# Substitutions in a nanobody against D-ribose pyranase

Target, D-ribose pyranase: MLKGGILNPQMVNLFAQMGHKDTIVVSDAGLPMPKDVERIDLAWKPNEPRYLDVLKEVLKSLVVEKIILAEELKTVSPDMHKEIIDLFPEDMEVEYVPHVMFKEKTKGARGIIRTGEFTPYPSIILVSGCAY

Starting nanobody, numbered sequentially along the chain: DVQLVESGGGLVQPGGSLRLSCAASGFTFSDKPMSWFRQAPGKEREFIGAISSSGGSTYYADSEKGRFTISRDNSKNTLYLQMNSLRPEDTAVYYCAAEVVPDGRGAYDQDYWGQGTLVTVSS

The predicted pose of the binder on its target:
């Protein structure tokens, strides 16, 4: 068995497929899911699992060079916005887009990891960096 | 009540131009990003693009080839779509849209759509 880290086999397989510039999404419970993108649904009850707990574990597994967030996050959920930004180096490239454009960009992701989070607008697109 | 009213549609020849307008009311227009969609007969609704709340940034679907320009005038609560070099395949009902919480509070924004304006590109 694995010694630790992420045990979910769909998540481990997704991370193993990631190349430079590939994208994945960690989402709240309400984000619409594109039909042609792999959905890894972790949500089983309201706010379980919490978005930040899942994101923190994902970030232990991936090199991230850029993140994309909804513009609305900053004004509607400012405490969540701060907690997300605090997970990244100060020089992390952050792009803010309208949530409608965020949803369009998720169609290009390799996978979407859905959490149970009920806080609005926290969903994030992680752009994979190069490990070497 | 949130209202979005599109106008400026009509019949235009291929290669022509149209400017669509969307009059918005019932929310603080300058606080919200806005978007354009279209729907051709028998097709699914298609995202065209979006504009930031300030108008400083515009975003377009990958399929869009630079013929359309989105703008807004926050002093007039109006969203615009400039369409150039129109083709028969641009024939559709065009909708403006916003995601808003009507009372300024609550957990979730709702999607609001105008009634649409018909653009027909035909010789």
């Amino acid at each position: 068995m694995l010694k630790g880290g992420i045990l979910n086999p769909q998540m481990v397989n997704l991370f193993a497929q990631m190349g430079h510039k590939d994208t994945i999404v960690v989402s709240d419970a309400g984000l619409p899911m594109p039909k042609d993108v792999e959905r890894i649904d972790l949500a089983w009850k309201p706010n379980e699992p919490r978005y930040l707990d899942v994101l923190k574990e994902v970030l232990k597994s991936l090199v991230v060079e850029k993140i994309i967030l909804a513009e609305e996050l900053k004004t509607v959920s400012p405490d969540m916005h701060k907690e997300i930004i605090d997970l990244f180096p100060e020089d992390m490239e952050v792009e803010y887009v309208p949530h409608v454009m965020f949803k369009e960009k998720t169609k290009g992701a390799r996978g979407i990891i859905r959490t149970g989070e009920f806080t609005p607008y926290p969903s994030i697109i992680l752009v994979s960096g190069c490990a070497y | 009540d949130v209202q979005l009213v599109e106008s400026g549609g009509g019949l235009v020849q291929p290669g022509g131009s149209l400017r669509l307008s969307c009059a918005a009311s019932g929310f603080t227009f300058s606080d919200k990003p806005m978007s354009w969609f279209r729907q051709a007969p028998g097709k699914e609704r298609e995202f065209i693009g979006a504009i930031s709340s300030s108008g400083g940034s515009t975003y377009y679907a990958d399929s869009e080839k630079g013929r359309f320009t989105i703008s807004r005038d926050n002093s007039k609560n109006t969203l615009y779509l400039q369409m150039n070099s129109l083709r028969p395949e641009d024939t559709a009902v065009y909708y403006c849209a916003a995601e808003v919480v009507p009372d300024g509070r609550g957990a979730y924004d709702q999607d609001y759509w105008g009634q649409g304006t018909l653009v027909t590109v035909s010789s």

All structures and outcomes here are computed predictions, and none has been checked by experiment.

## Glutamate 99 to aspartate

Changing glutamate 99 to aspartate in the binder's CDR3 gives a mutant that ranks lower than the starting sequence. Glu99 hydrogen-bonds to target His99 and forms a salt bridge with target Lys103, although it lies near the like charge of target Glu72. Aspartate keeps the charge on a shorter side chain, but the mutant cannot be placed reliably on the target, so the cause is unclear. The start remains the parent sequence.

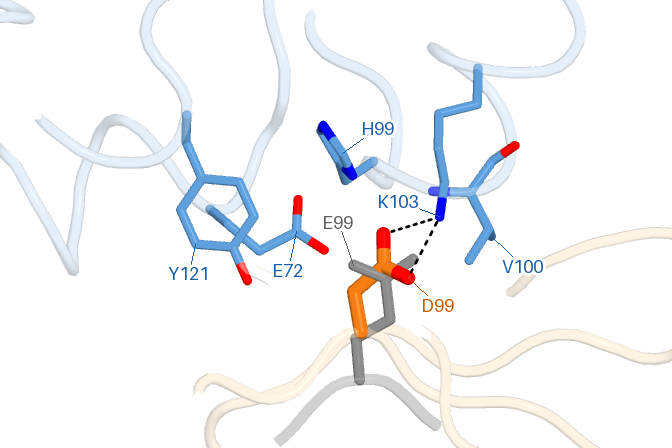
Binder glutamate 99 (old side chain, gray) to aspartate (new, orange), with target Glu72, His99 and Lys103 in blue. Each close-up shows one of several predicted models, with close polar atoms joined by dashes; the text counts only contacts that most of the models share.

## Glutamate 99 to aspartate and aspartate 109 to tyrosine

Combining glutamate 99 to aspartate with aspartate 109 to tyrosine, also in CDR3, makes the modelled interaction stronger. Asp109 reaches only target Tyr121. The larger Tyr109 lies against target Asp28, Gly30, His99, Pro120 and Tyr121, and hydrogen-bonds to Asp28 and the Leu31 backbone. Binder Asp99 keeps the links to His99 and Lys103, adds hydrogen bonds to Tyr121 and avoids Glu72.

Since Asp99 alone ranks lower, the tyrosine makes the difference, probably because its ring and hydroxyl bridge the target's loops. Whether it needs Asp99 beside it is unknown. Both substitutions enter the parent sequence.

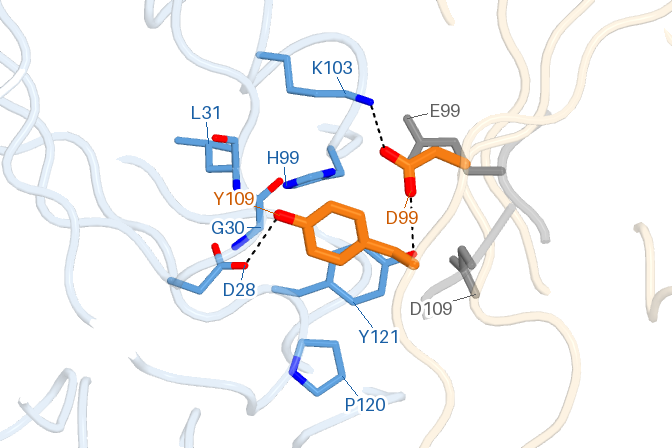
Glutamate 99 to aspartate and aspartate 109 to tyrosine, with target Asp28, Leu31, His99, Lys103 and Tyr121.

## Arginine 105 to glutamate

The CDR3 substitution arginine 105 to glutamate scores above the parent sequence and is carried forward. Neither side chain makes a lasting contact with the target, so the contacts do not explain why this charge reversal helps.

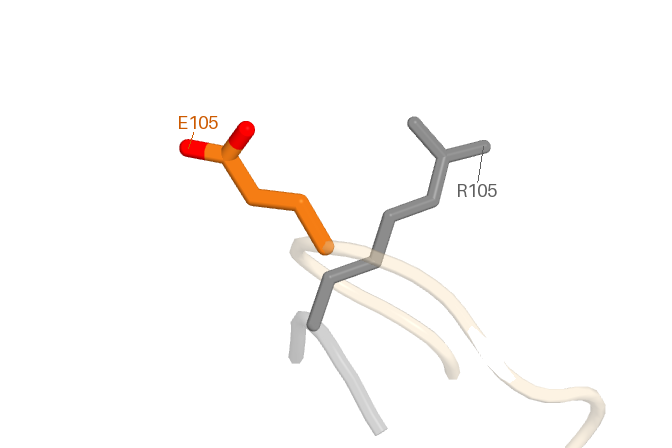
Arginine 105 to glutamate, with no target residue near enough to draw.

## Proline 33 to threonine and tyrosine 109 to glutamate

With proline 33 to threonine in CDR1 and tyrosine 109 to glutamate in CDR3, predicted affinity is far lower. In the parent sequence, Pro33 rests on target Glu72 and Pro98, while Tyr109 hydrogen-bonds to target Asp28. The mutant yields no dependable complex. Replacing a ring with a negative charge near Asp28 is plausibly harmful, but the effects of the two substitutions cannot be separated.

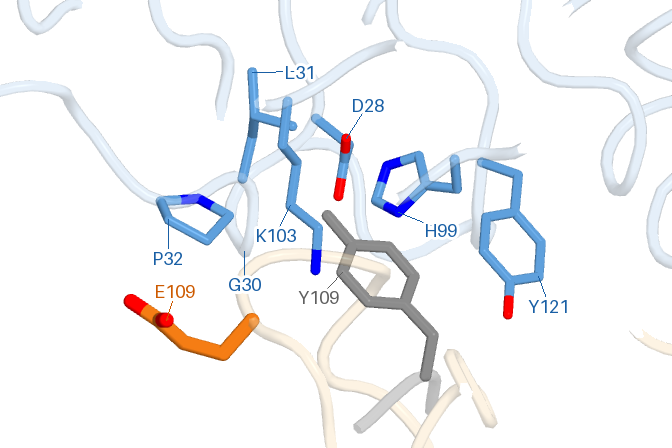
Tyrosine 109 to glutamate, overlaid on the earlier design's pose, with target Asp28, His99 and Tyr121.

## Tyrosine 59 to glutamine and aspartate 99 to tryptophan

The mutant pairing tyrosine 59 to glutamine in CDR2 with aspartate 99 to tryptophan in CDR3 ranks far worse than the parent sequence. Its position on the target is uncertain. Glutamine removes the ring that covers target Val97, Pro98 and Met101, and tryptophan puts neutral bulk where an acid pairs with target Lys103. Either could account for the drop.

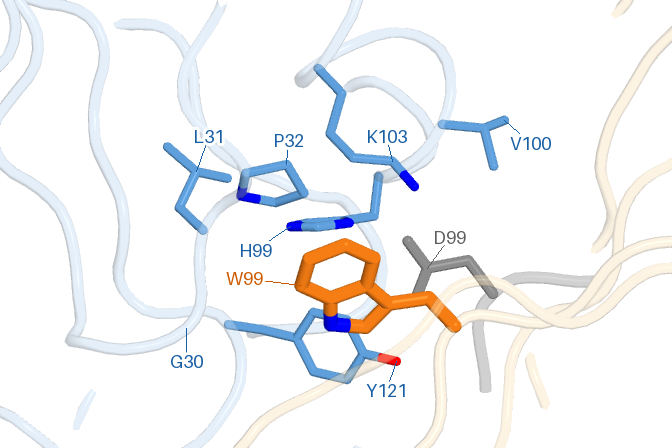
Aspartate 99 to tryptophan, with target His99, Val100, Lys103 and Tyr121.

## Glycine 55 to arginine and alanine 107 to leucine

Together, glycine 55 to arginine in CDR2 and alanine 107 to leucine in CDR3 rank higher, and both join the parent sequence. Position 55 has no persistent target contact before or after. Leu107 grazes target Pro120, where alanine makes no stable contact, and binder Pro33 now also meets target Glu71. A little extra packing may explain the gain, but neither substitution can be credited alone.

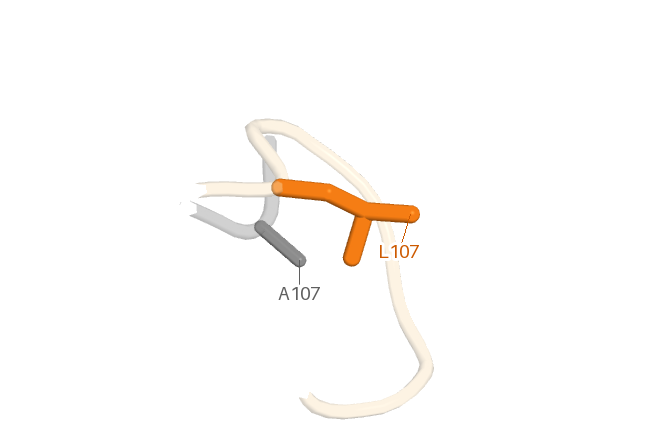
Alanine 107 to leucine, with no target residue within drawing range.

## Proline 33 to valine

Changing proline 33 to valine makes the modelled interaction much weaker. Proline touches target Glu71, Glu72 and Pro98, whereas valine keeps only Pro98. The loss spreads to CDR2, where binder Ala50 leaves Pro98 and binder Ser53 loses its hydrogen bonds to Glu71. The compact, rigid proline probably helps seat both loops against the target.

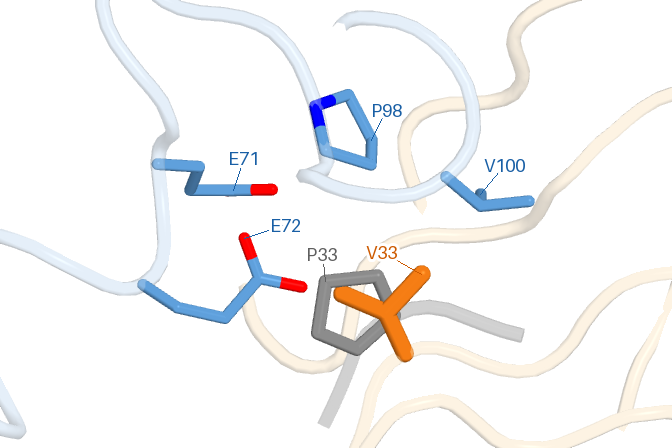
Proline 33 to valine, with target Glu71, Glu72, Pro98 and Val100.

## Serine 35 to histidine and tyrosine 108 to leucine

A mutant with serine 35 to histidine in CDR1 and tyrosine 108 to leucine in CDR3 scores far below the parent sequence. No trustworthy arrangement of the complex emerges. Ser35 sits against target Val100, where histidine may be too large. Tyr108 contacts target Gly30, Phe118 and Pro120, and makes hydrogen bonds to Asp28 and the Gly30 backbone that a leucine side chain cannot supply. Both changes may contribute.

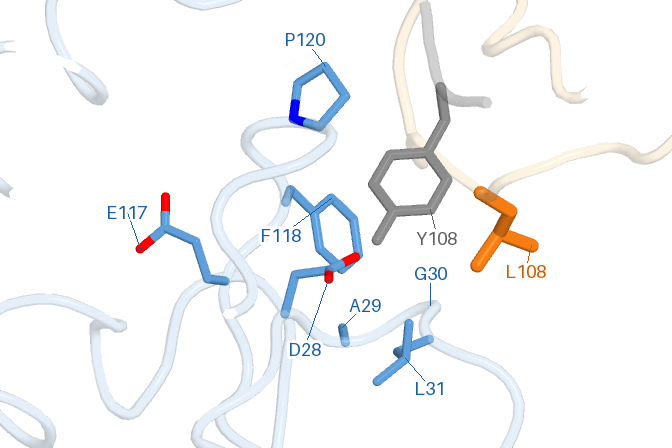
Tyrosine 108 to leucine, overlaid on the earlier design's pose, with target Asp28, Gly30, Phe118 and Pro120.

## Tyrosine 109 to lysine

Predicted affinity is much lower after changing tyrosine 109 to lysine. Although lysine could in principle pair with target Asp28, it contacts only target His99 and Tyr121, hydrogen-bonding to the histidine. Neighbouring binder Tyr108 also loses its hold on Asp28 and Gly30. This suggests that the ring at 109 both covers the target and positions the adjacent tyrosine.

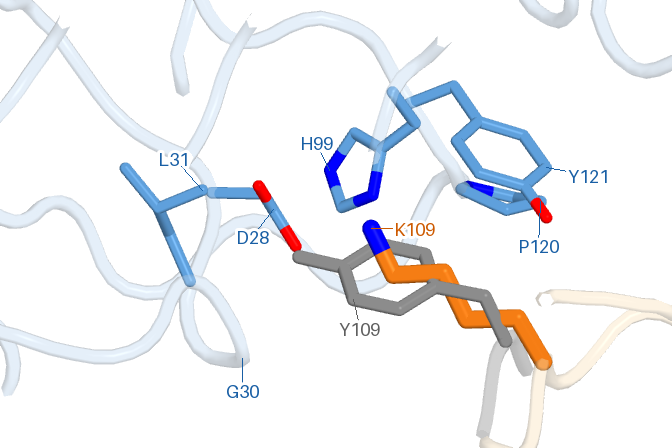
Tyrosine 109 to lysine, with target Asp28, Gly30, His99 and Tyr121.

## Proline 33 to tyrosine

The proline 33 to tyrosine mutant ranks far lower than the parent sequence. Tyrosine still touches target Glu71, Glu72 and Pro98, yet binder Ser53 loses its hydrogen bonds to Glu71, as it does with valine. Covering the same residues appears insufficient, and proline's shape may be what lets CDR2 approach closely.

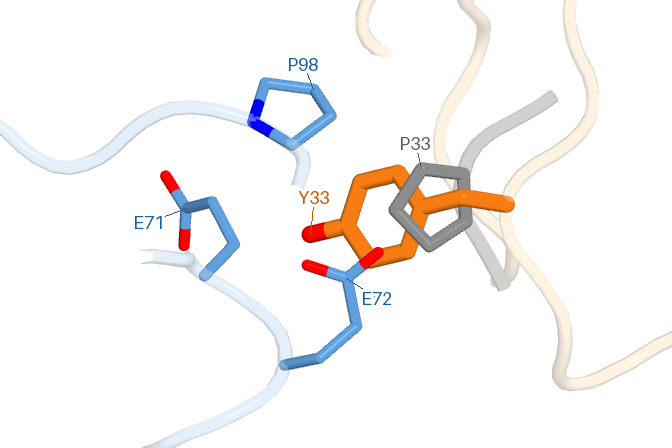
Proline 33 to tyrosine, with target Glu71, Glu72 and Pro98.

## Tyrosine 108 to alanine and tyrosine 109 to glutamate

The modelled interaction gets weaker with tyrosine 108 to alanine and tyrosine 109 to glutamate. Ala108 has no lasting target contact. Glu109 still touches target His99 and Tyr121, but gives up the tyrosine's hydrogen bonds and brings a like charge near target Asp28. Lost packing and repulsion are likely causes, though the contacts do not explain why the drop is smaller than with Lys109 alone.

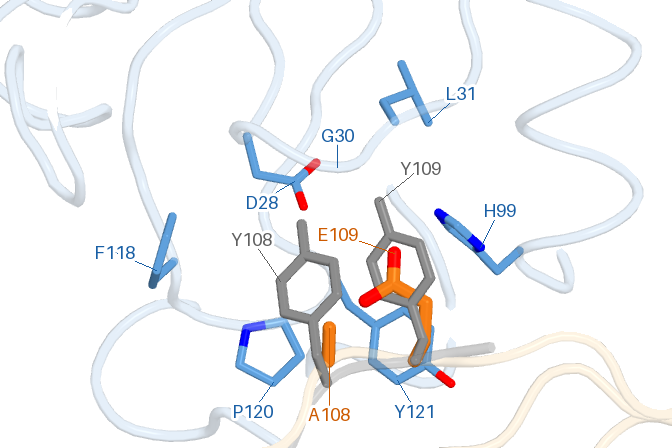
Tyrosine 108 to alanine and tyrosine 109 to glutamate, with target Asp28, His99, Phe118 and Tyr121.

## Serine 52 to histidine and valine 101 to isoleucine

Serine 52 to histidine in CDR2, combined with valine 101 to isoleucine in CDR3, scores far below the parent sequence. Ile101 keeps valine's contacts with target Pro120 and Tyr121. Ser52 only brushes target Glu71 and Pro98, whereas His52 lies against Glu71, which loses its contact with binder Pro33 and its hydrogen bonds to binder Ser53. Crowding by histidine is a plausible cause, but this pair does not isolate it.

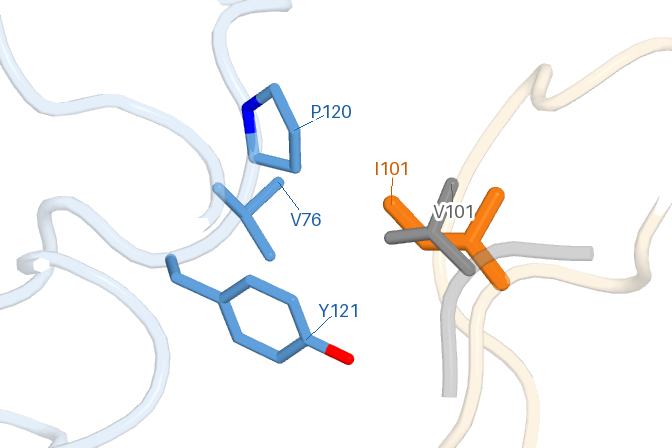
Valine 101 to isoleucine, with target Val76, Pro120 and Tyr121.

## Serine 35 to isoleucine

With serine 35 to isoleucine, the design ranks far worse. Serine's partner, target Val100, is hydrophobic and might seem to suit isoleucine, yet the mutant has no reliable placement. Together with the histidine-containing mutant, this suggests that position 35 has little spare room.

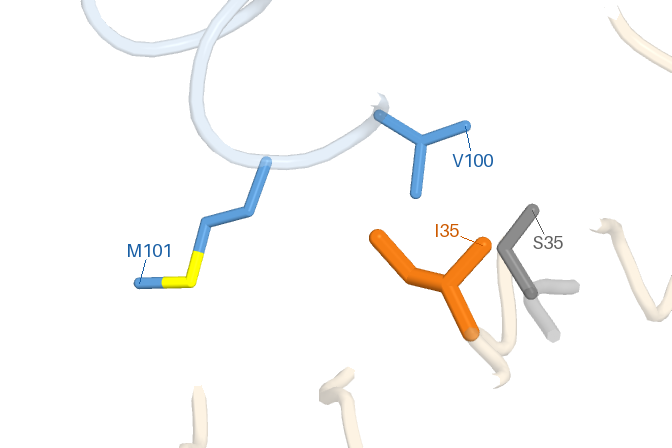
Serine 35 to isoleucine, with target Val100 and Met101.

## Aspartate 99 to glutamate and tyrosine 109 to aspartate

Returning aspartate 99 to glutamate and tyrosine 109 to aspartate lowers predicted affinity. Glu99 keeps target His99 and Lys103 but again lies near target Glu72, and Asp109 reaches only target Tyr121. Binder Tyr108 also loses its hydrogen bonds and its contact with target Phe118, further suggesting that the two tyrosines work together.

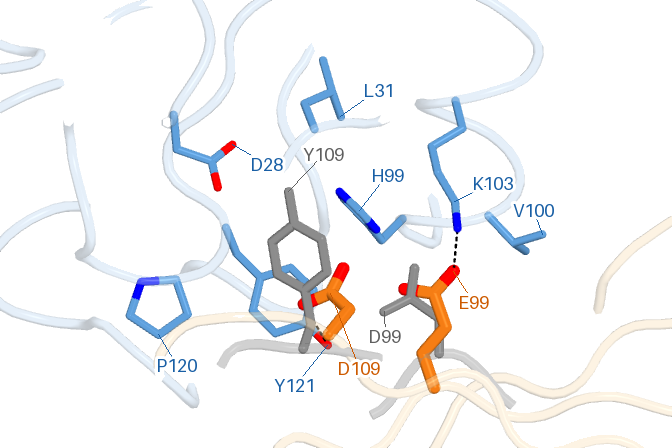
Aspartate 99 to glutamate and tyrosine 109 to aspartate, with target Asp28, His99, Lys103 and Tyr121.

## Serine 52 to histidine

On its own, serine 52 to histidine ranks far lower than the parent sequence. The small serine skims target Glu71 and Pro98, while the histidine mutant gives no convincing complex. Histidine is therefore harmful even without Ile101, probably because it is too bulky for this gap.

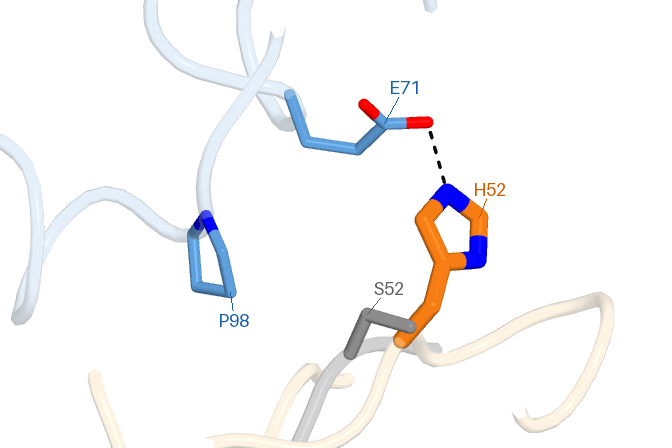
Serine 52 to histidine, with target Glu71 and Pro98.

## The final design and what the target wants

The best design ranks far higher than the start. It carries glycine 55 to arginine, glutamate 99 to aspartate, arginine 105 to glutamate, alanine 107 to leucine and aspartate 109 to tyrosine.

Final sequence: DVQLVESGGGLVQPGGSLRLSCAASGFTFSDKPMSWFRQAPGKEREFIGAISSSRGSTYYADSEKGRFTISRDNSKNTLYLQMNSLRPEDTAVYYCAADVVPDGEGLYYQDYWGQGTLVTVSS

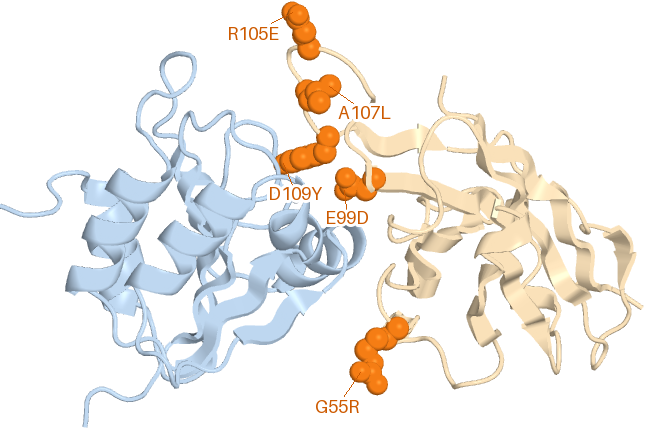
The whole final complex, with the target pale blue, the binder pale orange and side chains that differ from the start as orange spheres.

The predictions favor tyrosines at binder positions 108 and 109, whose rings cover the target's loops around Gly30 and Pro120 and which both hydrogen-bond to Asp28. Alongside them, the favored design has a short acid at 99 that engages target His99, Lys103 and Tyr121. Binder Asp111 also pairs with Lys103, and binder Val101 rests on Pro120 and Tyr121.

Binder Phe37, Phe47 and Tyr59 supply aromatic cover for the hydrophobic patch of target Val97, Pro98, Val100 and Met101. Nearby, the predictions favor proline at binder position 33 and small side chains at 35 and 52, with Ser53 free to hydrogen-bond to target Glu71. They disfavor added bulk at 35 or 52, replacement of Pro33, and a charge of either sign in place of Tyr109.